Fitting an antibody to a BlaI/MecI/CopY family regulator

A protein surface that mixes acidic side chains, small hydrophobic patches and exposed backbone poses an awkward chemical problem. A binder has to cover the greasy parts while replacing the hydrogen bonds that the polar parts would otherwise make with water. The site here, on a BlaI/MecI/CopY family transcriptional regulator from a Planctomycetales bacterium, is such a surface, and the binder is an antibody Fv.

The target sequence is: MVHGKEYAVEDVSKTEMEIMLVLWEREPTTVREIAQAVYGRHSQSLHATIKSLLERLIRKNFVTCDRTAHVHLFTAAIAKQSFVQAQIDRLAENVFEGNVGSVLLSMVEQIRLSKKDRATIEDILEKIK

The starting design is: VH: DVQLQESGPSLVKPSQTLSLTCSVTGDSISSGAWSWIRKFPGNRLEYMGYVYSEDITRYNPSLKSRISITRDTSKNQYYLDLNSVTTEDTATYYCANLKKGYWGQGTLVTVSA VL: DIVLTQSPATLSVTPGNSVSLSCRASQSVVLALHWYQQKSHESPRLLIKYADVLESGIPSRFRGRGRGTRFRLSINSVETEDFGMYFCQQSFQGQKTFGGGTKLEIK

The two are predicted to dock like this:
């Protein structure tokens, strides 16, 4: 068991997660571009909302900002893969006594798997062997 | 396949402007950050800057007064202009998109009288 | 500017042995540290992003670790194709800098 809490993953809101998805796809980005991607438009109030959410993500060490020009540019400070792993580790720690296998089992037992999901799981199991 | 190819002079005289072109095929430069990076003799790499749009660029502070990076999306090309070069600007110049992992093959530019 | 110091400058190794390369940042870059390989007459190739995430297509013998100011790249069972230059690169707050590099050469 590695130090799962080294990444001390803070919880994120739904909108904060949407911002992270935008950043992992097309960083660096501006507040205007993020507002457009998340809400389909931008306005002065949406700009303020996105800016506030970005500041929260910066405090959580999920986002970093280049402030050297008038227009600030934002990038993710954590890889998507690492973020997902930290969320899984947090769930395992808080609910399943640190057992990641129990998290995986719970997900498999409680969700309906598509054919694509099942093929993905089979591929993963082959790689573990 | 995505290809980036640097073109421009291989020899530039001191005090002149070094001008290079990166031609991109297989992807559009209209989105993302498109960079210039150089490698000096002795294997030291220096990040020079990028262009994101006509209004958004970022330059290495050590080059800020001398560098300009621009693009032409209709030609799918972006450019480096480095003013007032000296022999210390002799390097292999690469165009790159670091987010996507694209690199050109590099072009050696020698600055000498 | 954030200065990245790589050590050792040169590392001689017999293929099959394992090595570890060091990169130290002058201030915290959190996880914004990446590793590149550059072989002779080739362009740099990204190996590791965000300290420890292996880039697609890179062999699993490459591993990264670290956070903050101290980072390492490990290569288990070095192969002859691995010889060349290795650079760390940071991207904290949009300003990108490279380390001075480590040359991995055959012993």
């Amino acid at each position: 068991m590695v130090h799962g809490k080294e990444y001390a993953v803070e919880d994120v809101s739904k909108t904060e997660m949407e911002i992270m998805l935008v950043l992992w796809e097309r960083e660096p980005t501006t507040v205007r571009e993020i507002a457009q991607a998340v809400y389909g438009r931008h306005s002065q109030s949406l700009h303020a909302t996105i800016k506030s959410l970005l500041e929260r993500l910066i405090r959580k060490n999920f986002v970093t900002c280049d402030r050297t020009a008038h227009v600030h540019l934002f990038t993710a400070a954590i890889a998507k893969q690492s973020f997902v792993q930290a969320q899984i580790d947090r769930l395992a720690e808080n609910v399943f006594e640190g057992n990641v296998g129990s998290v995986l089992l719970s997900m498999v037992e409680q969700i309906r798997l598509s054919k694509k999901d099942r093929a993905t799981i089979e591929d993963i199991l082959e790689k573990i062997k | 396949d995505v290809q980036l190819q640097e073109s421009g002079p291989s020899l530039v005289k001191p005090s002149q402007t070094l001008s290079l072109t990166c031609s991109v095929t297989g992807d559009s430069i209209s989105s993302g950050a498109w960079s210039w990076i150089r490698k000096f003799p002795g294997n030291r790499l220096e990040y020079m800057g990028y262009v994101y749009s006509e209004d958004i660029t970022r330059y290495n502070p050590s080059l800020k007064s001398r560098i300009s990076i621009t693009r032409d999306t209709s030609k799918n090309q972006y450019y480096l202009d480095l003013n007032s070069v000296t022999t210390e600007d002799t390097a292999t110049y690469y165009c790159a998109n670091l987010k996507k992992g694209y690199w050109g093959q590099g072009t050696l530019v020698t600055v000498s009288a | 500017d954030i200065v990245l110091t790589q050590s050792p400058a040169t590392l001689s190794v017999t293929p099959g042995n394992s090595v570890s390369l060091s990169c130290r940042a002058s201030q915290s870059v959190v996880l914004a540290l990446h590793w590149y390989q550059q072989k002779s007459h080739e362009s740099p190739r990204l190996l590791i992003k965000y300290a420890d995430v292996l880039e697609s297509g890179i062999p699993s013998r490459f591993r990264g670790r670290g956070r903050g100011t101290r980072f390492r790249l490990s290569i288990n069972s070095v192969e002859t194709e691995d010889f060349g230059m290795y650079f760390c690169q940071q991207s904290f707050q949009g300003q990108k800098t490279f380390g001075g590099g480590t040359k991995l050469e055959i012993k």

Every structure and outcome below is a computational prediction, and none comes from an assay. Binder residues are marked VH or VL and numbered sequentially along each chain, without an antibody numbering scheme. Residues with no chain label belong to the target.

In the starting model, VH meets the target around E27, P28 and E33, and along the stretch from D66 to L73. VL lies against Y7, N61, T64 and the loop from A77 to A79. Each variant is made from the best design so far and compared with it.

What does VH A33I, a larger hydrophobic side chain in CDR-H1, do? Prediction: the modelled interface is essentially unchanged. Isoleucine rests on the target's P28 just as alanine does, so its extra carbons find no new partner. Elsewhere, VH K99 loses a hydrogen bond to the backbone of W24. The starting design stays in place.

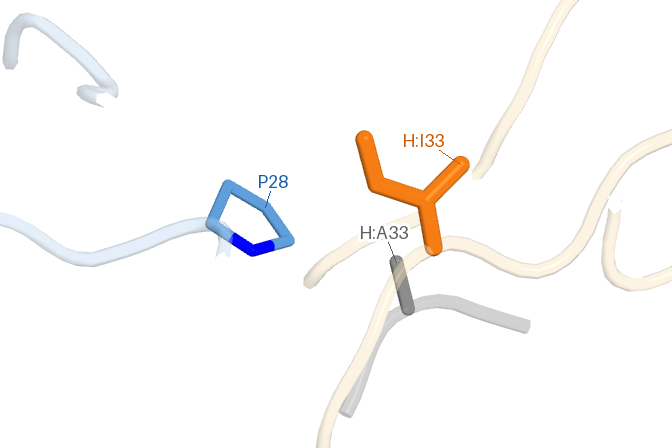
VH A33I beside the target's P28, with the old side chain in gray, the new one in orange and target residues in blue. Only one of the repeated predictions is pictured each time, with dashes for its possible hydrogen bonds; a bond that most other predictions lack is treated as absent in the text.

How does the design respond to VH Y50K in CDR-H2? Prediction: the modelled interface deteriorates sharply. The tyrosine lies against the target's L73, whereas the lysine variant cannot be placed on the target with any confidence. A flexible, charged chain is probably a poor substitute for a flat ring next to leucine, though there is no reliable structure to confirm this.

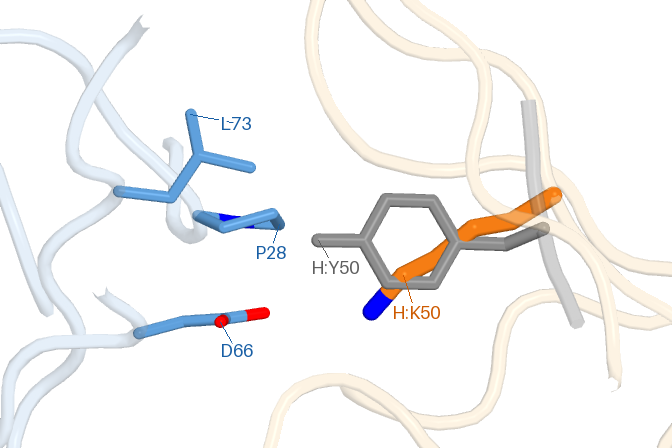
VH Y50K with the target's P28, D66 and L73.

What happens when VH K99H in CDR-H3 is paired with VL A32V in CDR-L1? Prediction: the modelled interface improves. The lysine forms a salt bridge with E27 and a hydrogen bond to the backbone of W24. Histidine gives up both, but still lies against E27 and hydrogen bonds to it. Meanwhile VL V32 reaches A77, where the shorter alanine has no steady contact. Added hydrophobic packing is a plausible benefit, but either substitution could be responsible. Both are carried forward in the best design so far.

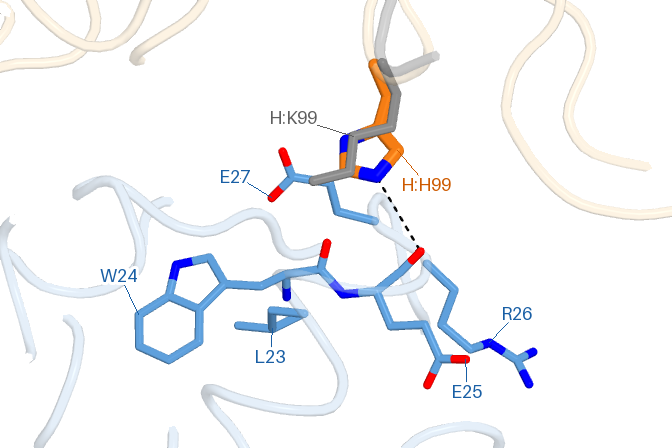
VH K99H with the target's L23 through E27.

What about VL L31T in CDR-L1 together with VL F92L in CDR-L3? Prediction: there is a large deterioration in the modelled interface. At VL 31, leucine's contact with I78 gives way to a hydrogen bond from threonine to the backbone of A77. At VL 92, leucine still touches T64 but lacks the backbone hydrogen bond seen with phenylalanine. Both side chains shrink, so lost nonpolar surface may outweigh the new bond, though their effects cannot be separated.

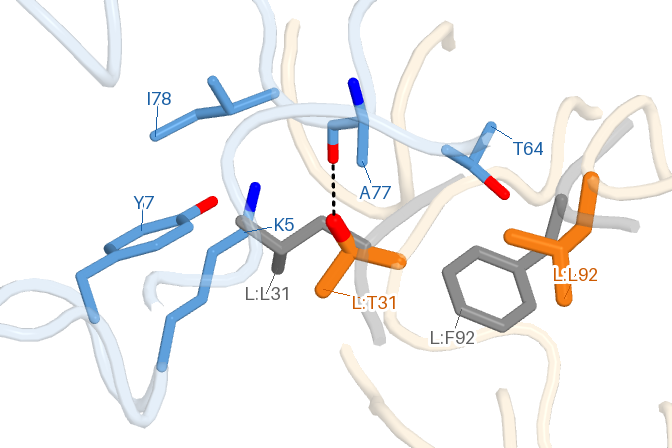
VL L31T and VL F92L with the target's K5, Y7, T64, A77 and I78.

How do VL D52A in CDR-L2 and VL F92G fare together? Prediction: the modelled interface deteriorates. The aspartate only grazes S82, and alanine has no consistent partner. Glycine keeps just a trace of phenylalanine's contact with T64 and loses the backbone hydrogen bond. A new contact between the framework residue VL R67 and the target's Y7 does not make up the difference. Removing the ring and loosening the loop is the more visible cost, but the aspartate may matter too.

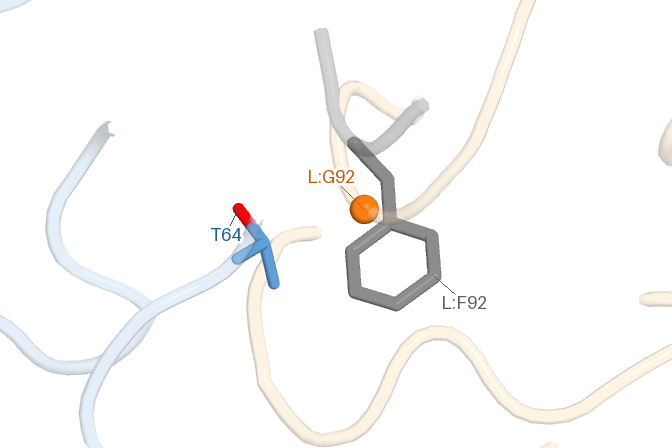
VL F92G beside the target's T64.

What follows from adding bulk with VL L31F and, in CDR-L3, VL G94L? Prediction: the modelled interface deteriorates severely. Phenylalanine lies on Y7 instead of I78. The new leucine reaches P28, D66 and L73, where glycine only brushes T68. VH H99 picks up P28 and T75 but loses its hydrogen bond to E27, and VL V53 leaves A79. Changes this widespread suggest that the added bulk shifts the whole Fv, so new contacts come at the expense of established ones.

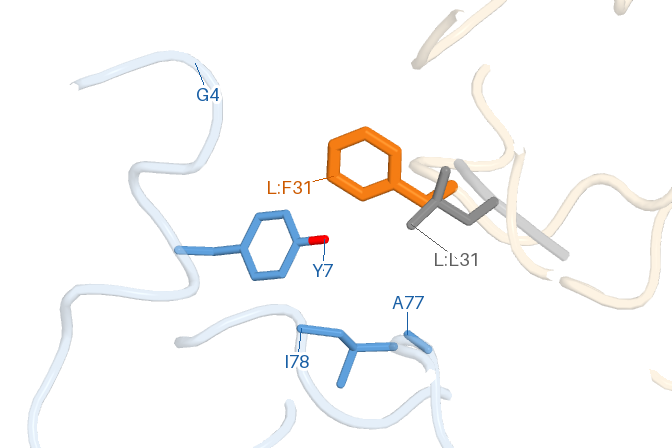
VL L31F with the target's G4, Y7, A77 and I78.

What is the effect of VH R58E in CDR-H2 combined with VL Q93N in CDR-L3? Prediction: this pair makes the modelled interface deteriorate. The arginine forms a salt bridge with D66, touches A69 and L73, and hydrogen bonds to the backbone of V71. Glutamate instead puts a negative charge beside D66. The asparagine hydrogen bonds to T64, which glutamine scarcely reaches in this model, while VH H99 gains contact with T75 and loses its bond to E27. Charge repulsion is the likeliest cause, although it is not tested alone.

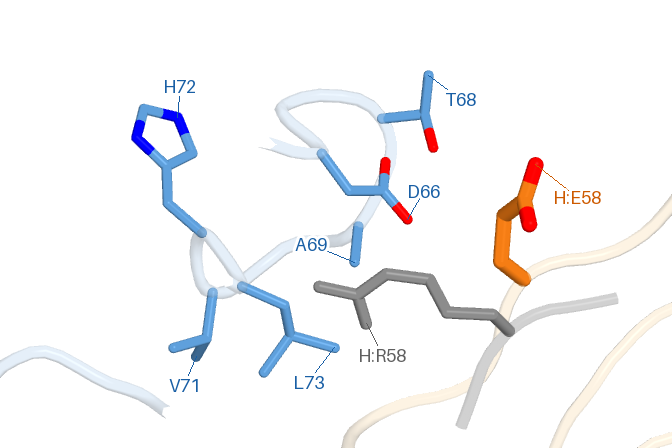
VH R58E with the target's D66, T68, A69, V71, H72 and L73.

What does one extra carbon do in VL V30I, in CDR-L1? Prediction: the modelled interface improves. Valine touches N61, and isoleucine keeps that contact while extending to A77. It appears to fill a small space beside the alanine while keeping valine's branched, nonpolar character. This substitution joins VH K99H and VL A32V in the best design so far.

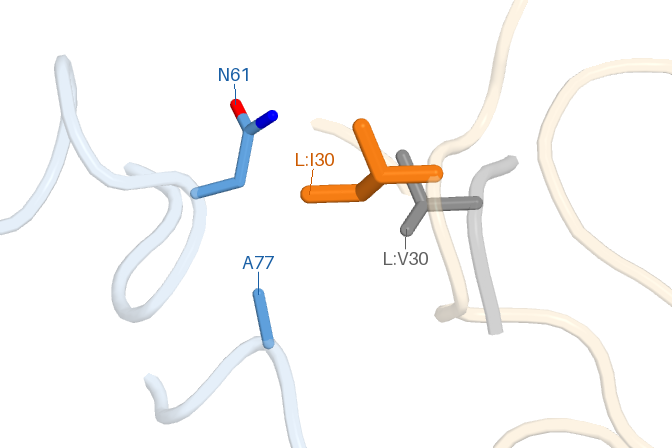
VL V30I with the target's N61 and A77.

How does a larger ring behave in VL Y50W, in CDR-L2? Prediction: the modelled interface deteriorates by a wide margin. Tyrosine lies along A76 to A79 and hydrogen bonds to both E27 and the backbone of A76. Tryptophan retains only the packing on I78 and A79, and nearby VL V53 loses touch with A79. The position seems to need tyrosine's particular shape and hydroxyl, which a bigger aromatic surface does not supply.

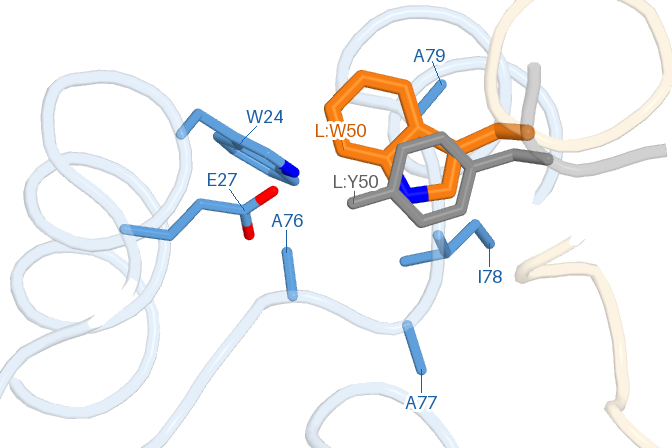
VL Y50W with the target's W24, E27 and A76 through A79.

What happens with VH Y52R in CDR-H2 alongside VL Y50S? Prediction: a steep deterioration of the modelled interface follows. No dependable binding arrangement emerges, so the new side chains cannot be assigned contacts. The original VH Y52 packs against P28 and L73 and hydrogen bonds to E33, while VL Y50 covers A76 to A79. Arginine might seem a match for E33, but this variant removes an aromatic ring from each chain, and either loss could be decisive.

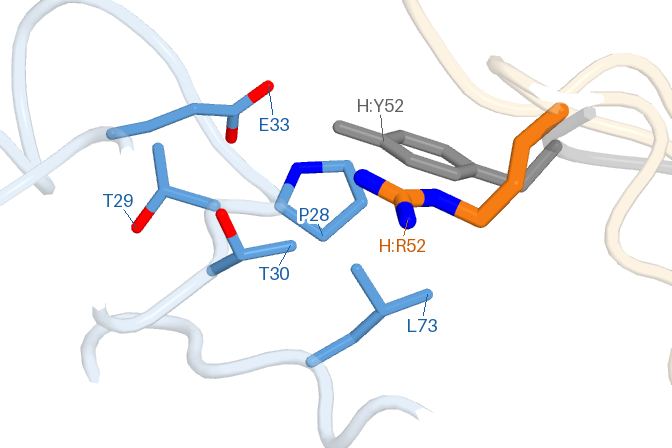
VH Y52R, with the variant laid onto the earlier design's pose, near the target's P28, T29, T30, E33 and L73.

What does a negative charge do in VL V53E, in CDR-L2? Prediction: the modelled interface deteriorates. Both valine and glutamate touch A79, so the contacts alone do not explain it. One possibility is that the carboxylate gives up some surrounding water beside alanine's methyl group without gaining a polar partner.

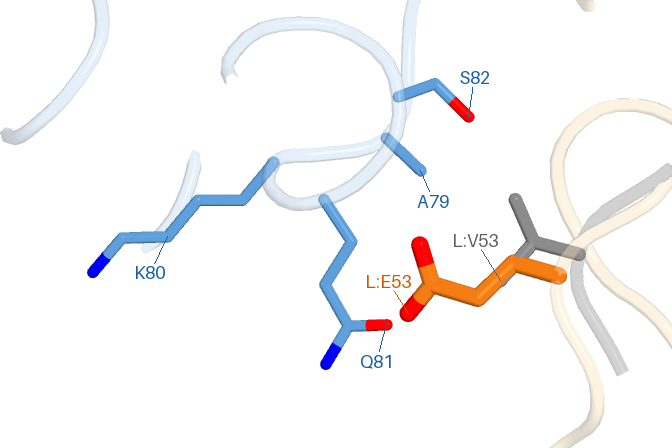
VL V53E with the target's A79 through S82.

And what of a small side chain, in VL Y50A? Prediction: the modelled interface deteriorates heavily. Alanine makes only glancing contact with A79, losing tyrosine's broad packing and its hydrogen bonds to E27 and A76. Since the larger tryptophan also fares poorly, the fit and polar tip of tyrosine look more important than size alone.

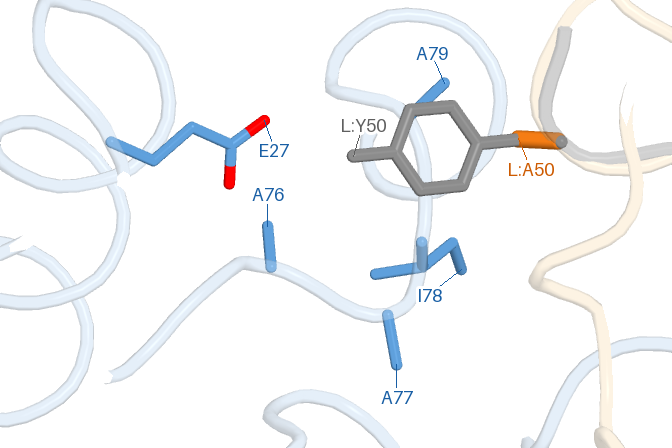
VL Y50A with the target's E27 and A76 through A79.

How does the polar pair VL I30N and VL F92K fare? Prediction: the result is a deterioration in the modelled interface. Asparagine stays on N61 but no longer reaches A77. Lysine makes a backbone hydrogen bond to T64 without phenylalanine's packing there. VL Q93 loses its own backbone bond to T64, and VL L31 loses contact with Y7. This fits a preference for nonpolar side chains at both positions, without showing which matters more.

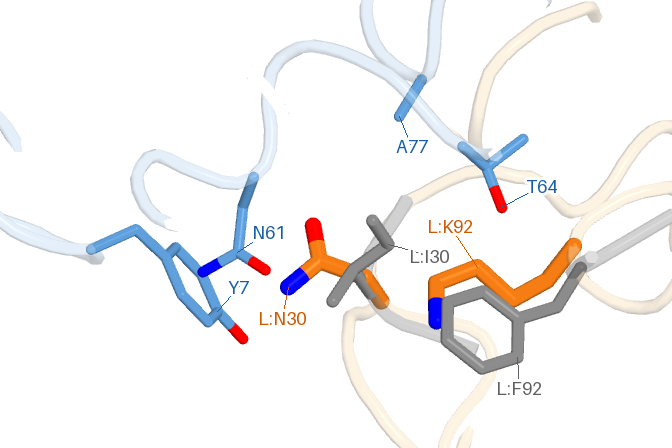
VL I30N and VL F92K with the target's Y7, N61, T64 and A77.

What comes of removing a charge with VH D55N in CDR-H2? Prediction: the modelled interface holds about level. Neither aspartate nor asparagine contacts the target consistently, which probably explains why the charge matters so little. The aspartate stays.

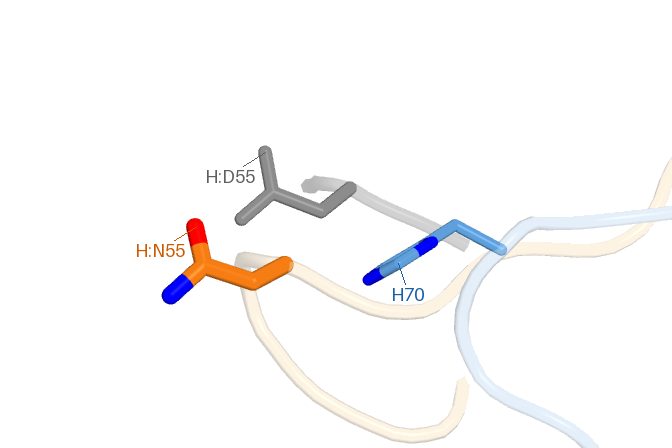
VH D55N near the target's H70.

What if VL V53E is combined with VL Q93E? Prediction: the modelled interface deteriorates. VL E53 touches Q81 as well as A79. VL E93 forms a salt bridge with the target's R67, replacing glutamine's backbone hydrogen bond to T64. Because VL V53E is already unfavorable alone, the second glutamate need not be harmful, but its salt bridge does not rescue the variant.

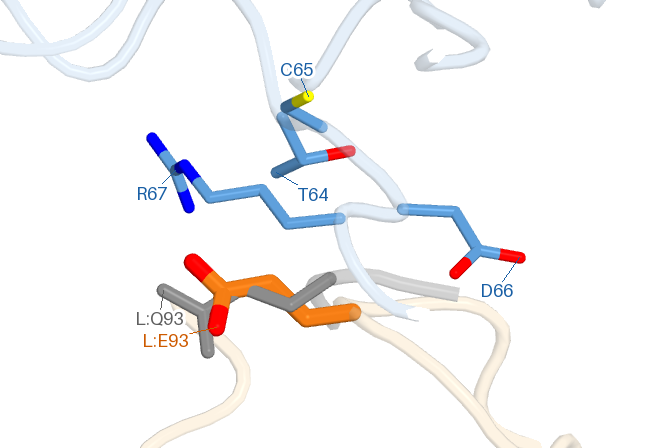
VL Q93E with the target's T64 through R67.

How does VH Y52W, a larger aromatic in CDR-H2, compare? Prediction: the modelled interface shows little change. Tryptophan keeps the packing on P28 and L73 and spreads onto T29, T30 and E33. It hydrogen bonds to the backbone of P28, whereas tyrosine bonds to E33. The broader coverage may simply offset the exchange of partners, and the tyrosine is retained.

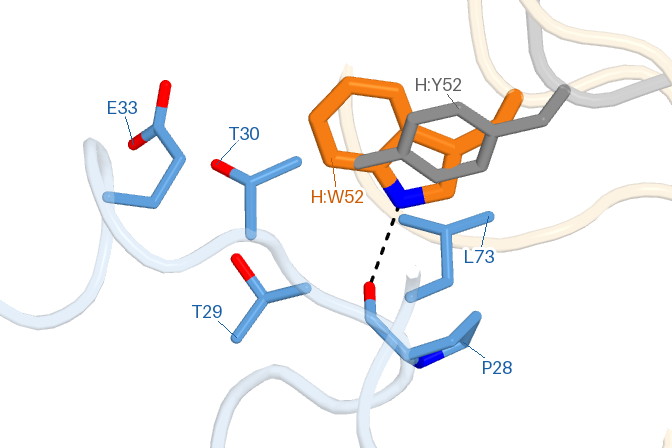
VH Y52W with the target's P28, T29, T30, E33 and L73.

The best design overall carries VH K99H, VL A32V and VL V30I. Its modelled interface is greatly improved over the start, although the predicted arrangement is only moderately confident and real binding is unknown.

The final design is: VH: DVQLQESGPSLVKPSQTLSLTCSVTGDSISSGAWSWIRKFPGNRLEYMGYVYSEDITRYNPSLKSRISITRDTSKNQYYLDLNSVTTEDTATYYCANLHKGYWGQGTLVTVSA VL: DIVLTQSPATLSVTPGNSVSLSCRASQSVILVLHWYQQKSHESPRLLIKYADVLESGIPSRFRGRGRGTRFRLSINSVETEDFGMYFCQQSFQGQKTFGGGTKLEIK

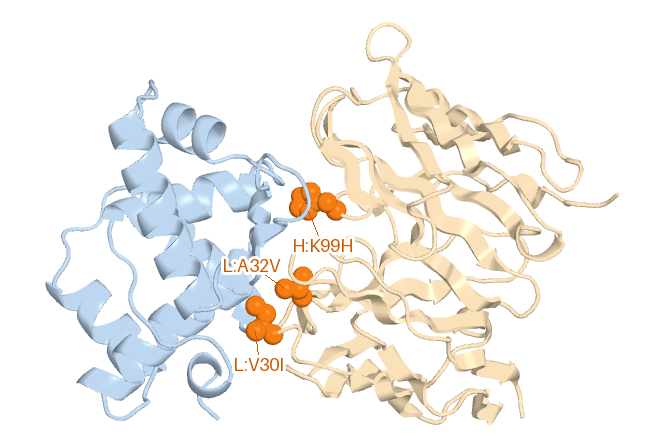
The whole final complex, with the target in pale blue, the binder in pale orange and side chains that differ from the start as orange spheres.

For this target, the predictions favor a pair of tyrosines with strong individual support: VL Y50, lying along A76 to A79 and bonding to E27, and VH Y50, against L73 and bonding to D66 in the final model. VH 52 accepts tyrosine or tryptophan over P28. Around the target's A77 to A79, they favor moderate, branched hydrophobic side chains, with isoleucine at VL 30 and valine at VL 53. Evidence from paired substitutions also supports VL L31 and VL V32 there, VL F92 on T64, VH H99 at E27 and a positive VH R58 facing D66. The particular swaps tried at VH 33 and VH 55 make little difference.

The predictions argue against replacing either Y50, placing acids beside the target's D66 or A79, and adding bulk at VL 31 and VL 94 together. They favor small extensions that reach nearby nonpolar surface while leaving the tyrosines and their hydrogen bonds in place.